# Designing a minibinder against a chlamydial universal stress protein

The target is a universal stress protein from Chlamydiia, or possibly one domain of it.

Target sequence: MVYQHILFAADLIDEDDEPVSRKALELKKMNNSAISIVHAVEIPTGYGDSYEMPVVSQWQKDLEASLMGRLESLAEKIDVDKANIHLKIGPPKNLILDVAQEIGADLIVVGSHGRHGLSLMLLGSTSTAVLHGAKCDVLAVRV

Starting binder sequence: SYKRYLAKSSDEAIKIIEEKIKESGGKYLFFLQEGPKDKEKDENGNYPRVDVFPTFEDFLEYIQ

Folding the sequences together gives this model.
Amino acid sequence: MVYQHILFAADLIDEDDEPVSRKALELKKMNNSAISIVHAVEIPTGYGDSYEMPVVSQWQKDLEASLMGRLESLAEKIDVDKANIHLKIGPPKNLILDVAQEIGADLIVVGSHGRHGLSLMLLGSTSTAVLHGAKCDVLAVRV
Amino acid sequence: SYKRYLAKSSDEAIKIIEEKIKESGGKYLFFLQEGPKDKEKDENGNYPRVDVFPTFEDFLEYIQ
């Protein structure tokens, strides 16, 4: 067993993040590792400093619940316990690395493509940030 | 099977990964970047290692 705790960084572009989620499950099974999942998303926060609006707060809560539901559905498909599901609101670049450190992950799994395309031959911004800042091993999976 | 590349920084490691993505047309699917560890620096003081695996099975064999 080389890795004890794997953190899968899901981007939730589609419902199951294929093929990355399938590979994360294969790693878990073969390595008999603990696995956690994280989704980090930046939500616009504010109308300047002029107001607070209850409708904005409820809209954010509804969005978070929807994202959490999608993340839970993915976690079930790759056999991740609910205690190991992390939804983080804020800049993805730092939040994924923070979760990895908090849980003691020794491998981070990320996808290597951008949001829009079969024609992209470059790393996505999240994958680049994780590769740049990680203090553990990173597996970048080209999708 | 795999190929190992040594880099002097994370920026250089990322450039290597992007270069291999372009060269392969997507054929190299799995890039392991090893994190910095004191015992795992090579004899030249380099410590970001990038291993390029042509298939996921090659990566699985590496970690067994």
């Amino acid at each position: 067993m080389v890795y004890q705790h794997i953190l899968f960084a899901a981007d939730l572009i589609d419902e199951d993040d294929e093929p990355v989620s399938r590979k994360a499950l294969e790693l878990k099974k073969m390595n008999n590792s603990a696995i956690s999942i994280v989704h980090a998303v930046e939500i616009p926060t504010g109308y300047g400093d002029s107001y607070e609006m209850p409708v904005v707060s409820q809209w954010q809560k509804d969005l978070e619940a929807s994202l959490m539901g999608r993340l839970e559905s993915l976690a079930e498909k790759i056999d991740v316990d609910k205690a190991n599901i992390h939804l983080k609101i804020g800049p993805p670049k730092n939040l994924i690395l923070d979760v990895a450190q908090e849980i003691g992950a020794d491998l981070i799994v990320v996808g290597s493509h951008g949001r829009h395309g079969l024609s992209l031959m470059l790393l996505g911004s999240t994958s680049t940030a994780v590769l740049h800042g990680a203090k553990c091993d990173v597996l970048a999976v080209r999708v | 099977s795999y190929k190992r590349y040594l880099a002097k920084s994370s920026d250089e490691a990322i450039k290597i990964i992007e270069e291999k993505i372009k060269e392969s047309g997507g054929k190299y699917l799995f890039f392991l970047q090893e994190g910095p560890k004191d015992k795992e620096k090579d004899e030249n003081g380099n410590y970001p290692r990038v291993d390029v695996f042509p298939t996921f099975e090659d990566f699985l064999e590496y970690i067994q």

All structures and binding effects described here are computer predictions, not measurements.

## The binder's second strand and two helices

Round 1 puts glycine in place of the binder's Leu29 and tyrosine in place of Phe56. The modelled interface deteriorates. Gly29, on the second strand, gains a backbone hydrogen bond with the target's Arg142. On the second helix, however, Phe56 lay against target residues Lys23, Glu26 and Leu27, and Tyr56 trades these for Leu139. That lost packing may outweigh the new bond. The starting design remains the incumbent, the best so far, on which each round builds.

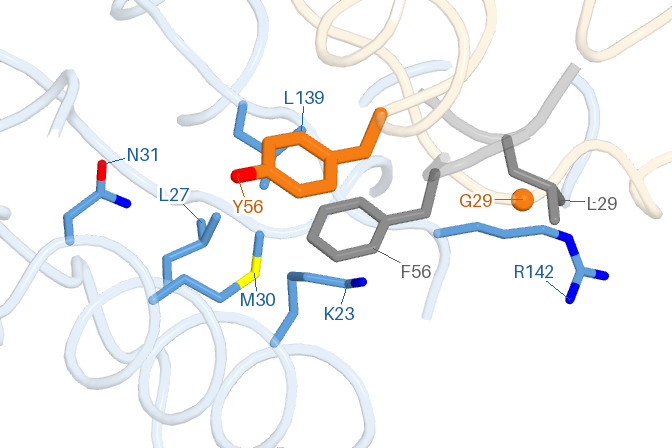
Gly29 and Tyr56 near the target's Lys23, Leu27, Leu139 and Arg142, with the old binder laid onto the new pose; old side chains are gray, new ones orange and target residues blue. Dashes in these pictures mark polar contacts in a single prediction; the text goes by what most predictions agree on, which may be fewer bonds.

Round 2 tries glutamate in place of Asp11 and valine in place of Ile17, both on the first helix, and comes out behind in the prediction. Glu11 still touches the target's His132 but lacks the hydrogen bond that aspartate made. Ile17 reached both Leu123 and Leu131 of the target, whereas the shorter valine reaches only Leu123. Even conservative swaps can cost contacts.

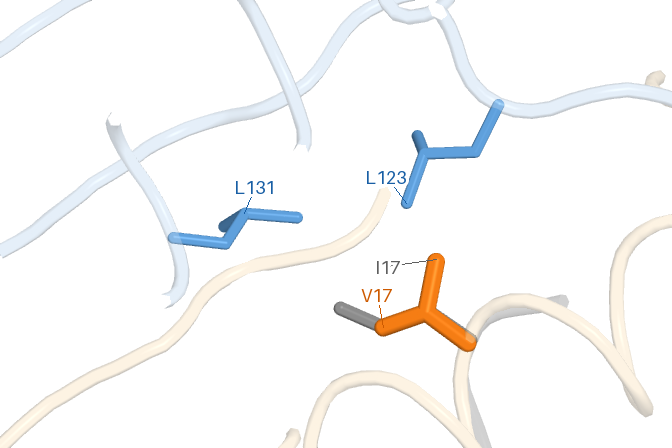
Valine in place of Ile17, beside the target's Leu123 and Leu131.

With valine in place of both Phe31 and Phe56 in round 3, the predicted effect is strongly negative. The variant cannot be placed reliably on the target, so its contacts are unknown. Phe31 only grazed the target's Val138 and Leu139, but removing both aromatic rings may weaken the binder's own core as well as its interface.

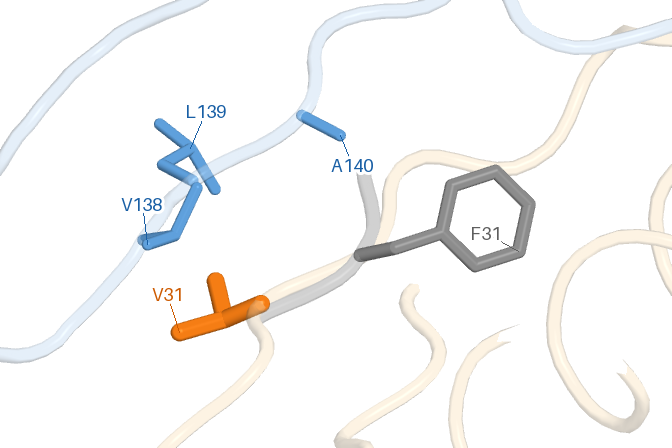
Valine in place of Phe31 near the target's Val138, Leu139 and Ala140, with the variant laid onto the earlier design's pose.

## Position 17 on the first helix

Round 4 brings glutamine in place of Ile17 and glycine in place of the loop residue Tyr28. This variant is predicted to bind more weakly. Neither new residue keeps a consistent hold on the target. The binder's Ser10 and Ile14 also leave the target's His132, and Glu18 leaves Leu123. A polar amide is probably a poor partner for the leucines that Ile17 covered.

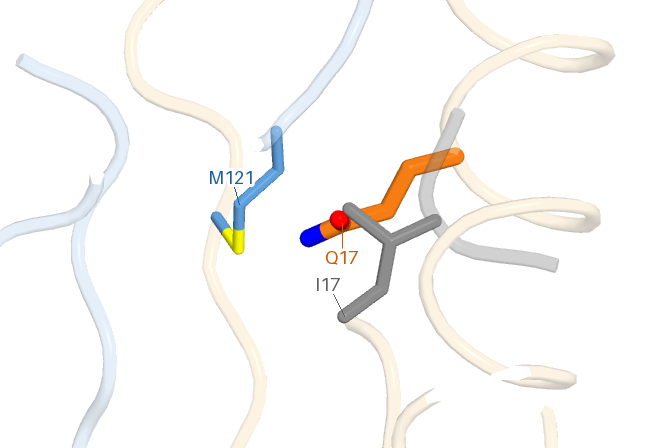
Glutamine in place of Ile17 near the target's Met121, with the old binder laid onto the new pose.

In round 5, tryptophan in place of Ile17 and lysine in place of Leu60 make the modelled interface deteriorate. Trp17 keeps the target's Leu123 and Leu131 and adds Ser112 and Ala140. Lys60 stays on the target's Met30 and forms a salt bridge with Glu26. Yet the binder's Glu18 and Ile21 both lose Leu123, suggesting that the bulky ring gains contacts at its neighbours' expense.

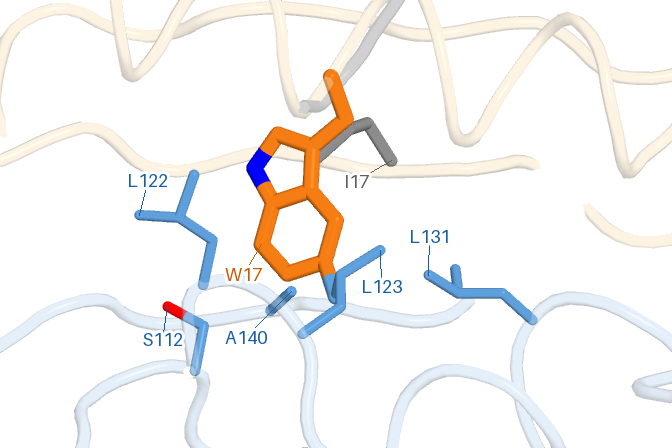
Tryptophan in place of Ile17, among the target's Ser112, Leu123, Leu131 and Ala140.

## The second helix

Round 6 combines asparagine in place of Asp11 with glycine in place of Phe59, and the predicted effect is negative. Asn11 merely brushes the target's His132, without the hydrogen bond. Phe59 covered the target's Leu27 and Leu139, which glycine has no side chain to do. The binder's Leu60 picks up Leu27 and Glu18 picks up Leu122, apparently without making up the difference.

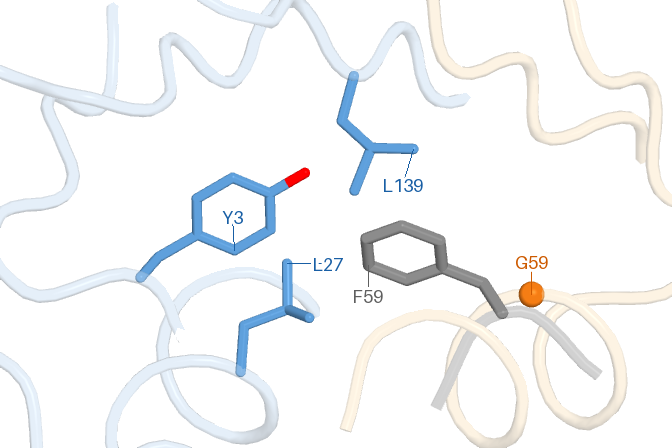
Glycine in place of Phe59, with the target's Tyr3, Leu27 and Leu139.

Leucine in place of Phe56 and serine in place of Gln64 come out behind in the prediction for round 7. Leu56 holds the target's Lys23 and Glu26 but falls short of Leu27. At the binder's C-terminus, the small serine gives up glutamine's contact with the target's Met30. Either shortening could be responsible.

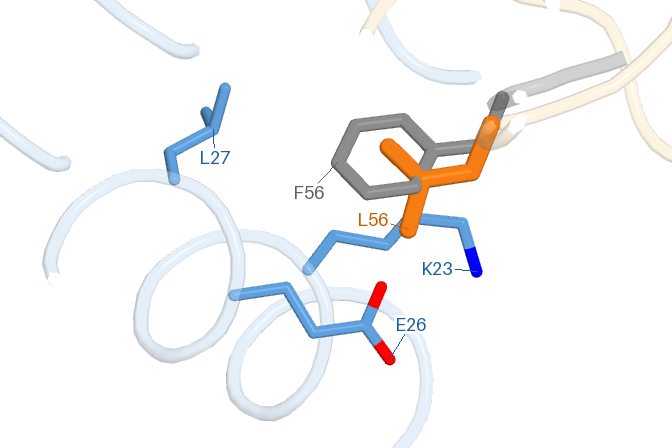
Leucine in place of Phe56, facing the target's Lys23, Glu26 and Leu27.

Round 8 has glutamate in place of Phe56 and tryptophan in place of Phe59. Predicted binding is weaker. Trp59 retains the target's Leu27 and Leu139 and adds Lys23. Glu56 forms salt bridges with the target's Arg22 and Lys23, but it gives up the ring's packing and sits close to the negatively charged Glu26. Exposed salt bridges compete with water and may not repay those costs.

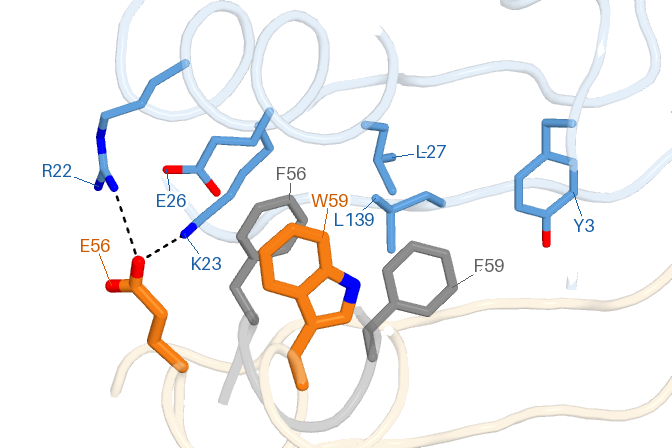
Glutamate in place of Phe56 and tryptophan in place of Phe59, near the target's Arg22, Lys23, Glu26, Leu27 and Leu139.

For round 9, with glutamate in place of Gln33 and tyrosine in place of Phe59, the modelled interface deteriorates. The binder adopts a different pose. Glu33, on the strand, now forms a salt bridge with the target's Arg142. Tyr59 leaves the target's Leu27 and Leu139 for Leu123 and Leu131, hydrogen bonding to the Leu123 backbone. These contacts belong to another arrangement and say little about the original fit.

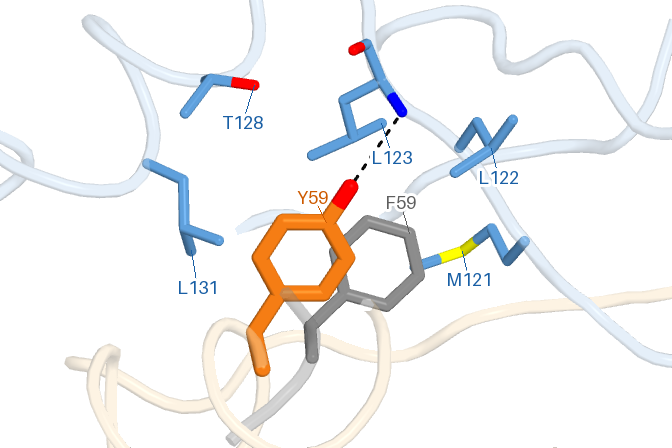
Tyrosine in place of Phe59 beside the target's Leu123 and Leu131, with the old binder laid onto the new pose.

Round 10, with tryptophan in place of Leu60 and proline in place of Ile63, falls far behind in the prediction. Trp60 spreads from the target's Met30 onto Leu27 and Asn31, but Pro63 loses isoleucine's contact with the target's Tyr3. The binder's tail also shifts: Gln64 leaves Met30 and, with Tyr62, meets the target's Met1. Proline lacks a backbone NH and may distort the end of the helix.

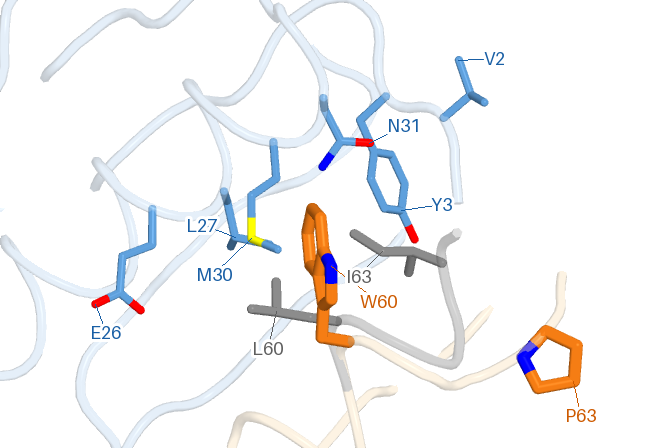
Tryptophan in place of Leu60 and proline in place of Ile63, near the target's Tyr3, Leu27, Met30 and Asn31.

Round 11 pairs arginine in place of Tyr28 with leucine in place of Phe56, and the prediction is essentially unchanged. Leu56 again misses the target's Leu27. Arg28 rests on the target's Pro19 but approaches the similarly charged Lys23, while the binder's Phe31 gains Ala140. Comparison with round 7 suggests that either Ser64 was the costly swap there or Arg28 compensates here. The starting design stays the incumbent.

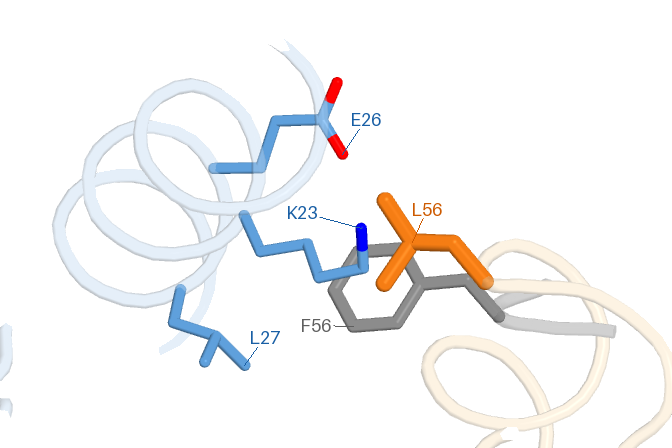
Leucine in place of Phe56, alongside the target's Lys23, Glu26 and Leu27.

## The strand and the C-terminus

Round 12 introduces leucine in place of Gln33 and methionine in place of Gln64. The modelled interface improves. Gln33 only skimmed the target's Asp137, whereas Leu33 rests against Leu131 and makes a backbone hydrogen bond with Val138. Met64 keeps the contact with the target's Met30, now with a nonpolar side chain. The binder's Tyr28, Phe31 and Leu32 also settle onto the target's Val143, Ala140 and Leu139, respectively. This suggests closer pairing of the two strands, though neither swap is tested alone. Both carry forward in the new incumbent.

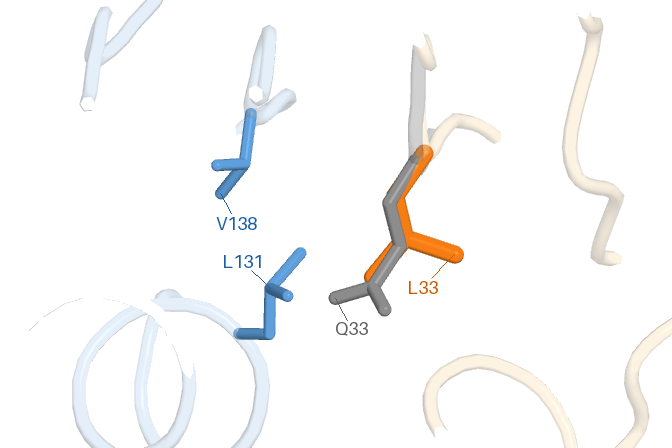
Leucine in place of Gln33, with the target's Leu131 and Val138.

Valine in place of Lys22 and arginine in place of Ile63 have a negative predicted effect in round 13. Position 22 stays at the fringe of the interface. Ile63 touches the target only lightly in the incumbent, while Arg63 makes a hydrogen bond to its Tyr3 and a salt bridge with its Asp137. The binder's Lys37 does lose the target's Lys135, but the contacts do not clearly explain the outcome.

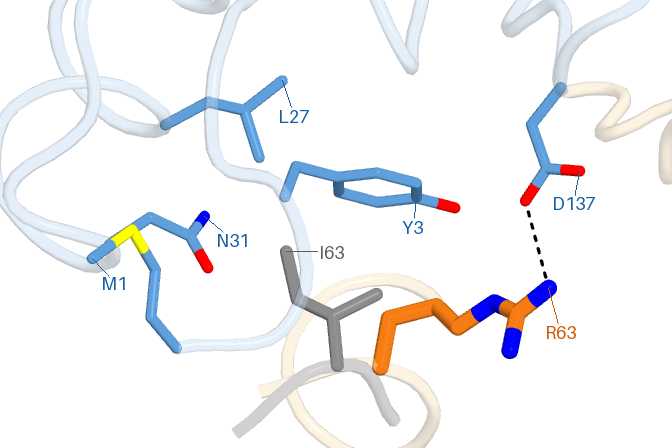
Arginine in place of Ile63, near the target's Tyr3 and Asp137.

Round 14 places glycine in place of Ile21 and arginine in place of Leu32, and the variant is predicted to bind more weakly. Ile21 nestled against the target's Met121, Leu123 and Arg142, and glycine keeps only a faint touch on Arg142. Arg32 gives up leucine's contact with the target's Leu139, and the neighbouring Phe31 loses Ala140. Both swaps remove nonpolar packing, a likely cause.

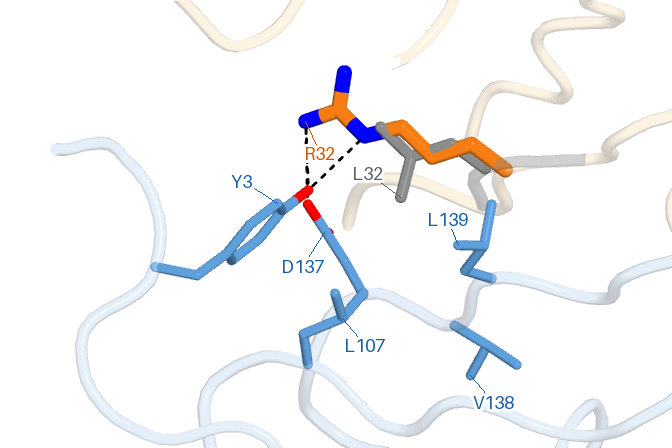
Arginine in place of Leu32, near the target's Asp137, Val138 and Leu139.

## The helix faces and the start of the strand

In round 15, tryptophan in place of Ser24 and tyrosine in place of Phe56 come out behind in the prediction. Position 24 makes no lasting target contact with either side chain. Tyr56 keeps the target's Lys23 and Glu26 and hydrogen bonds to the Lys23 backbone, but loses Leu27. Burying a hydroxyl may be costly here, or Trp24 may disturb the binder itself; the contacts do not settle it.

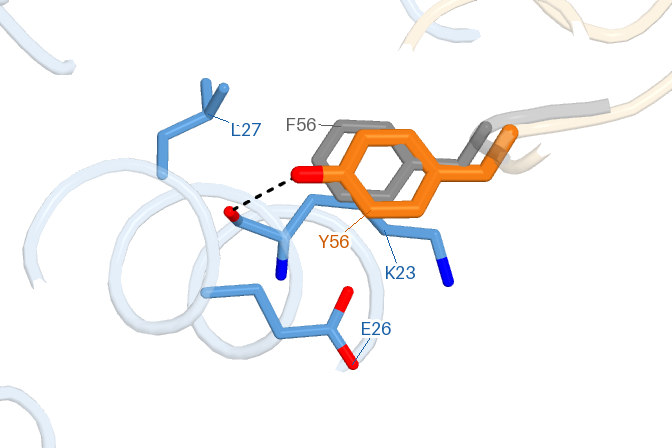
Tyrosine in place of Phe56, against the target's Lys23, Glu26 and Leu27.

With glutamate in place of Ile21 and aspartate in place of Phe56, round 16 sees the modelled interface deteriorate sharply. Glu21 loses the target's Leu123 and hardly reaches Met121 or Arg142, and the binder's Ile17 slips off Leu131. Asp56 exchanges packing for salt bridges with the target's Arg22 and Lys23. As in round 8, charge pairing appears to be a poor substitute for nonpolar contact.

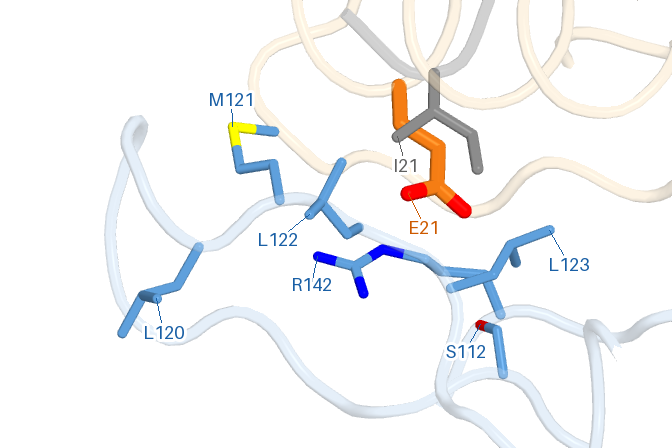
Glutamate in place of Ile21, near the target's Met121, Leu123 and Arg142.

Round 17 tries proline in place of Tyr28 and valine in place of Leu29. The predicted effect is positive. Val29 keeps the backbone hydrogen bond that Leu29 makes with the target's Arg142 in the incumbent, and also packs against that residue. Pro28 has only a slight hold on the target's Val143, where tyrosine rested, and the binder's Phe56 loses Leu27. Valine favors strands and proline stiffens loops, so together they may steady the pairing. Both swaps are kept.

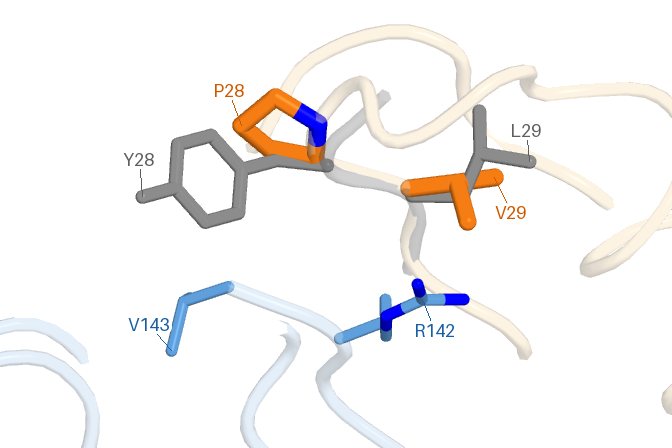
Proline in place of Tyr28 and valine in place of Leu29, beside the target's Arg142 and Val143.

## The whole interface

The best design overall carries Pro28, Val29, Leu33 and Met64. It comes out far ahead of the start in the prediction, and its interface is modelled with confidence.

Final binder sequence: SYKRYLAKSSDEAIKIIEEKIKESGGKPVFFLLEGPKDKEKDENGNYPRVDVFPTFEDFLEYIM

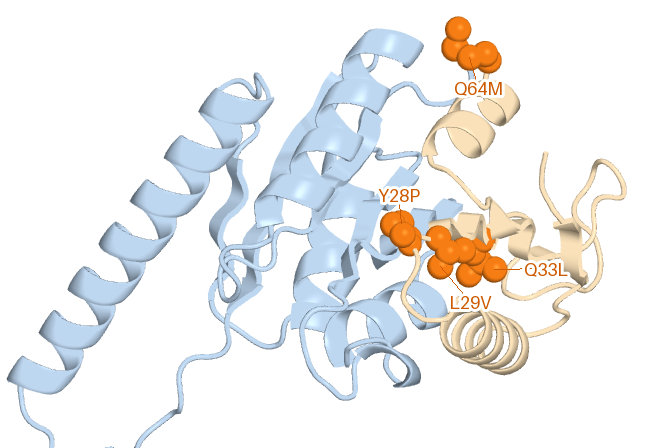
The final complex, with the target pale blue, the binder pale orange and the side chains that differ from the start as orange spheres.

The predictions favor a binder that pairs a strand with the target's own and flanks it with nonpolar helix faces. The binder's Val29, Phe31 and Leu33 make backbone hydrogen bonds with the target's Arg142, Ala140 and Val138, respectively. Hydrophobic side chains suit this strand, with Phe30 on the target's Lys23 and Val141, Leu32 on Leu139, and Leu33 on Leu131.

On the first helix, the predictions favor medium-sized nonpolar residues: Ile14, Ile17 and Ile21 cover the target's surface around Leu123, Leu131 and His132, while the binder's Ser10 hydrogen bonds to the His132 backbone. On the second helix, they favor phenylalanine, or possibly leucine, at 56 against the target's Lys23 and Glu26, and phenylalanine at 59 over Leu27 and Leu139. The binder's Leu60, Ile63 and Met64 extend this nonpolar cover to the target's Met30 and Tyr3.

Because every swap is tested in a pair, the warnings are inferences. The predictions argue against glycine at packing positions, proline in the second helix, a smaller, polar or much bulkier residue at 17, and charges at 21, 32 or 56. Above all, they disfavor giving up nonpolar packing to gain a salt bridge.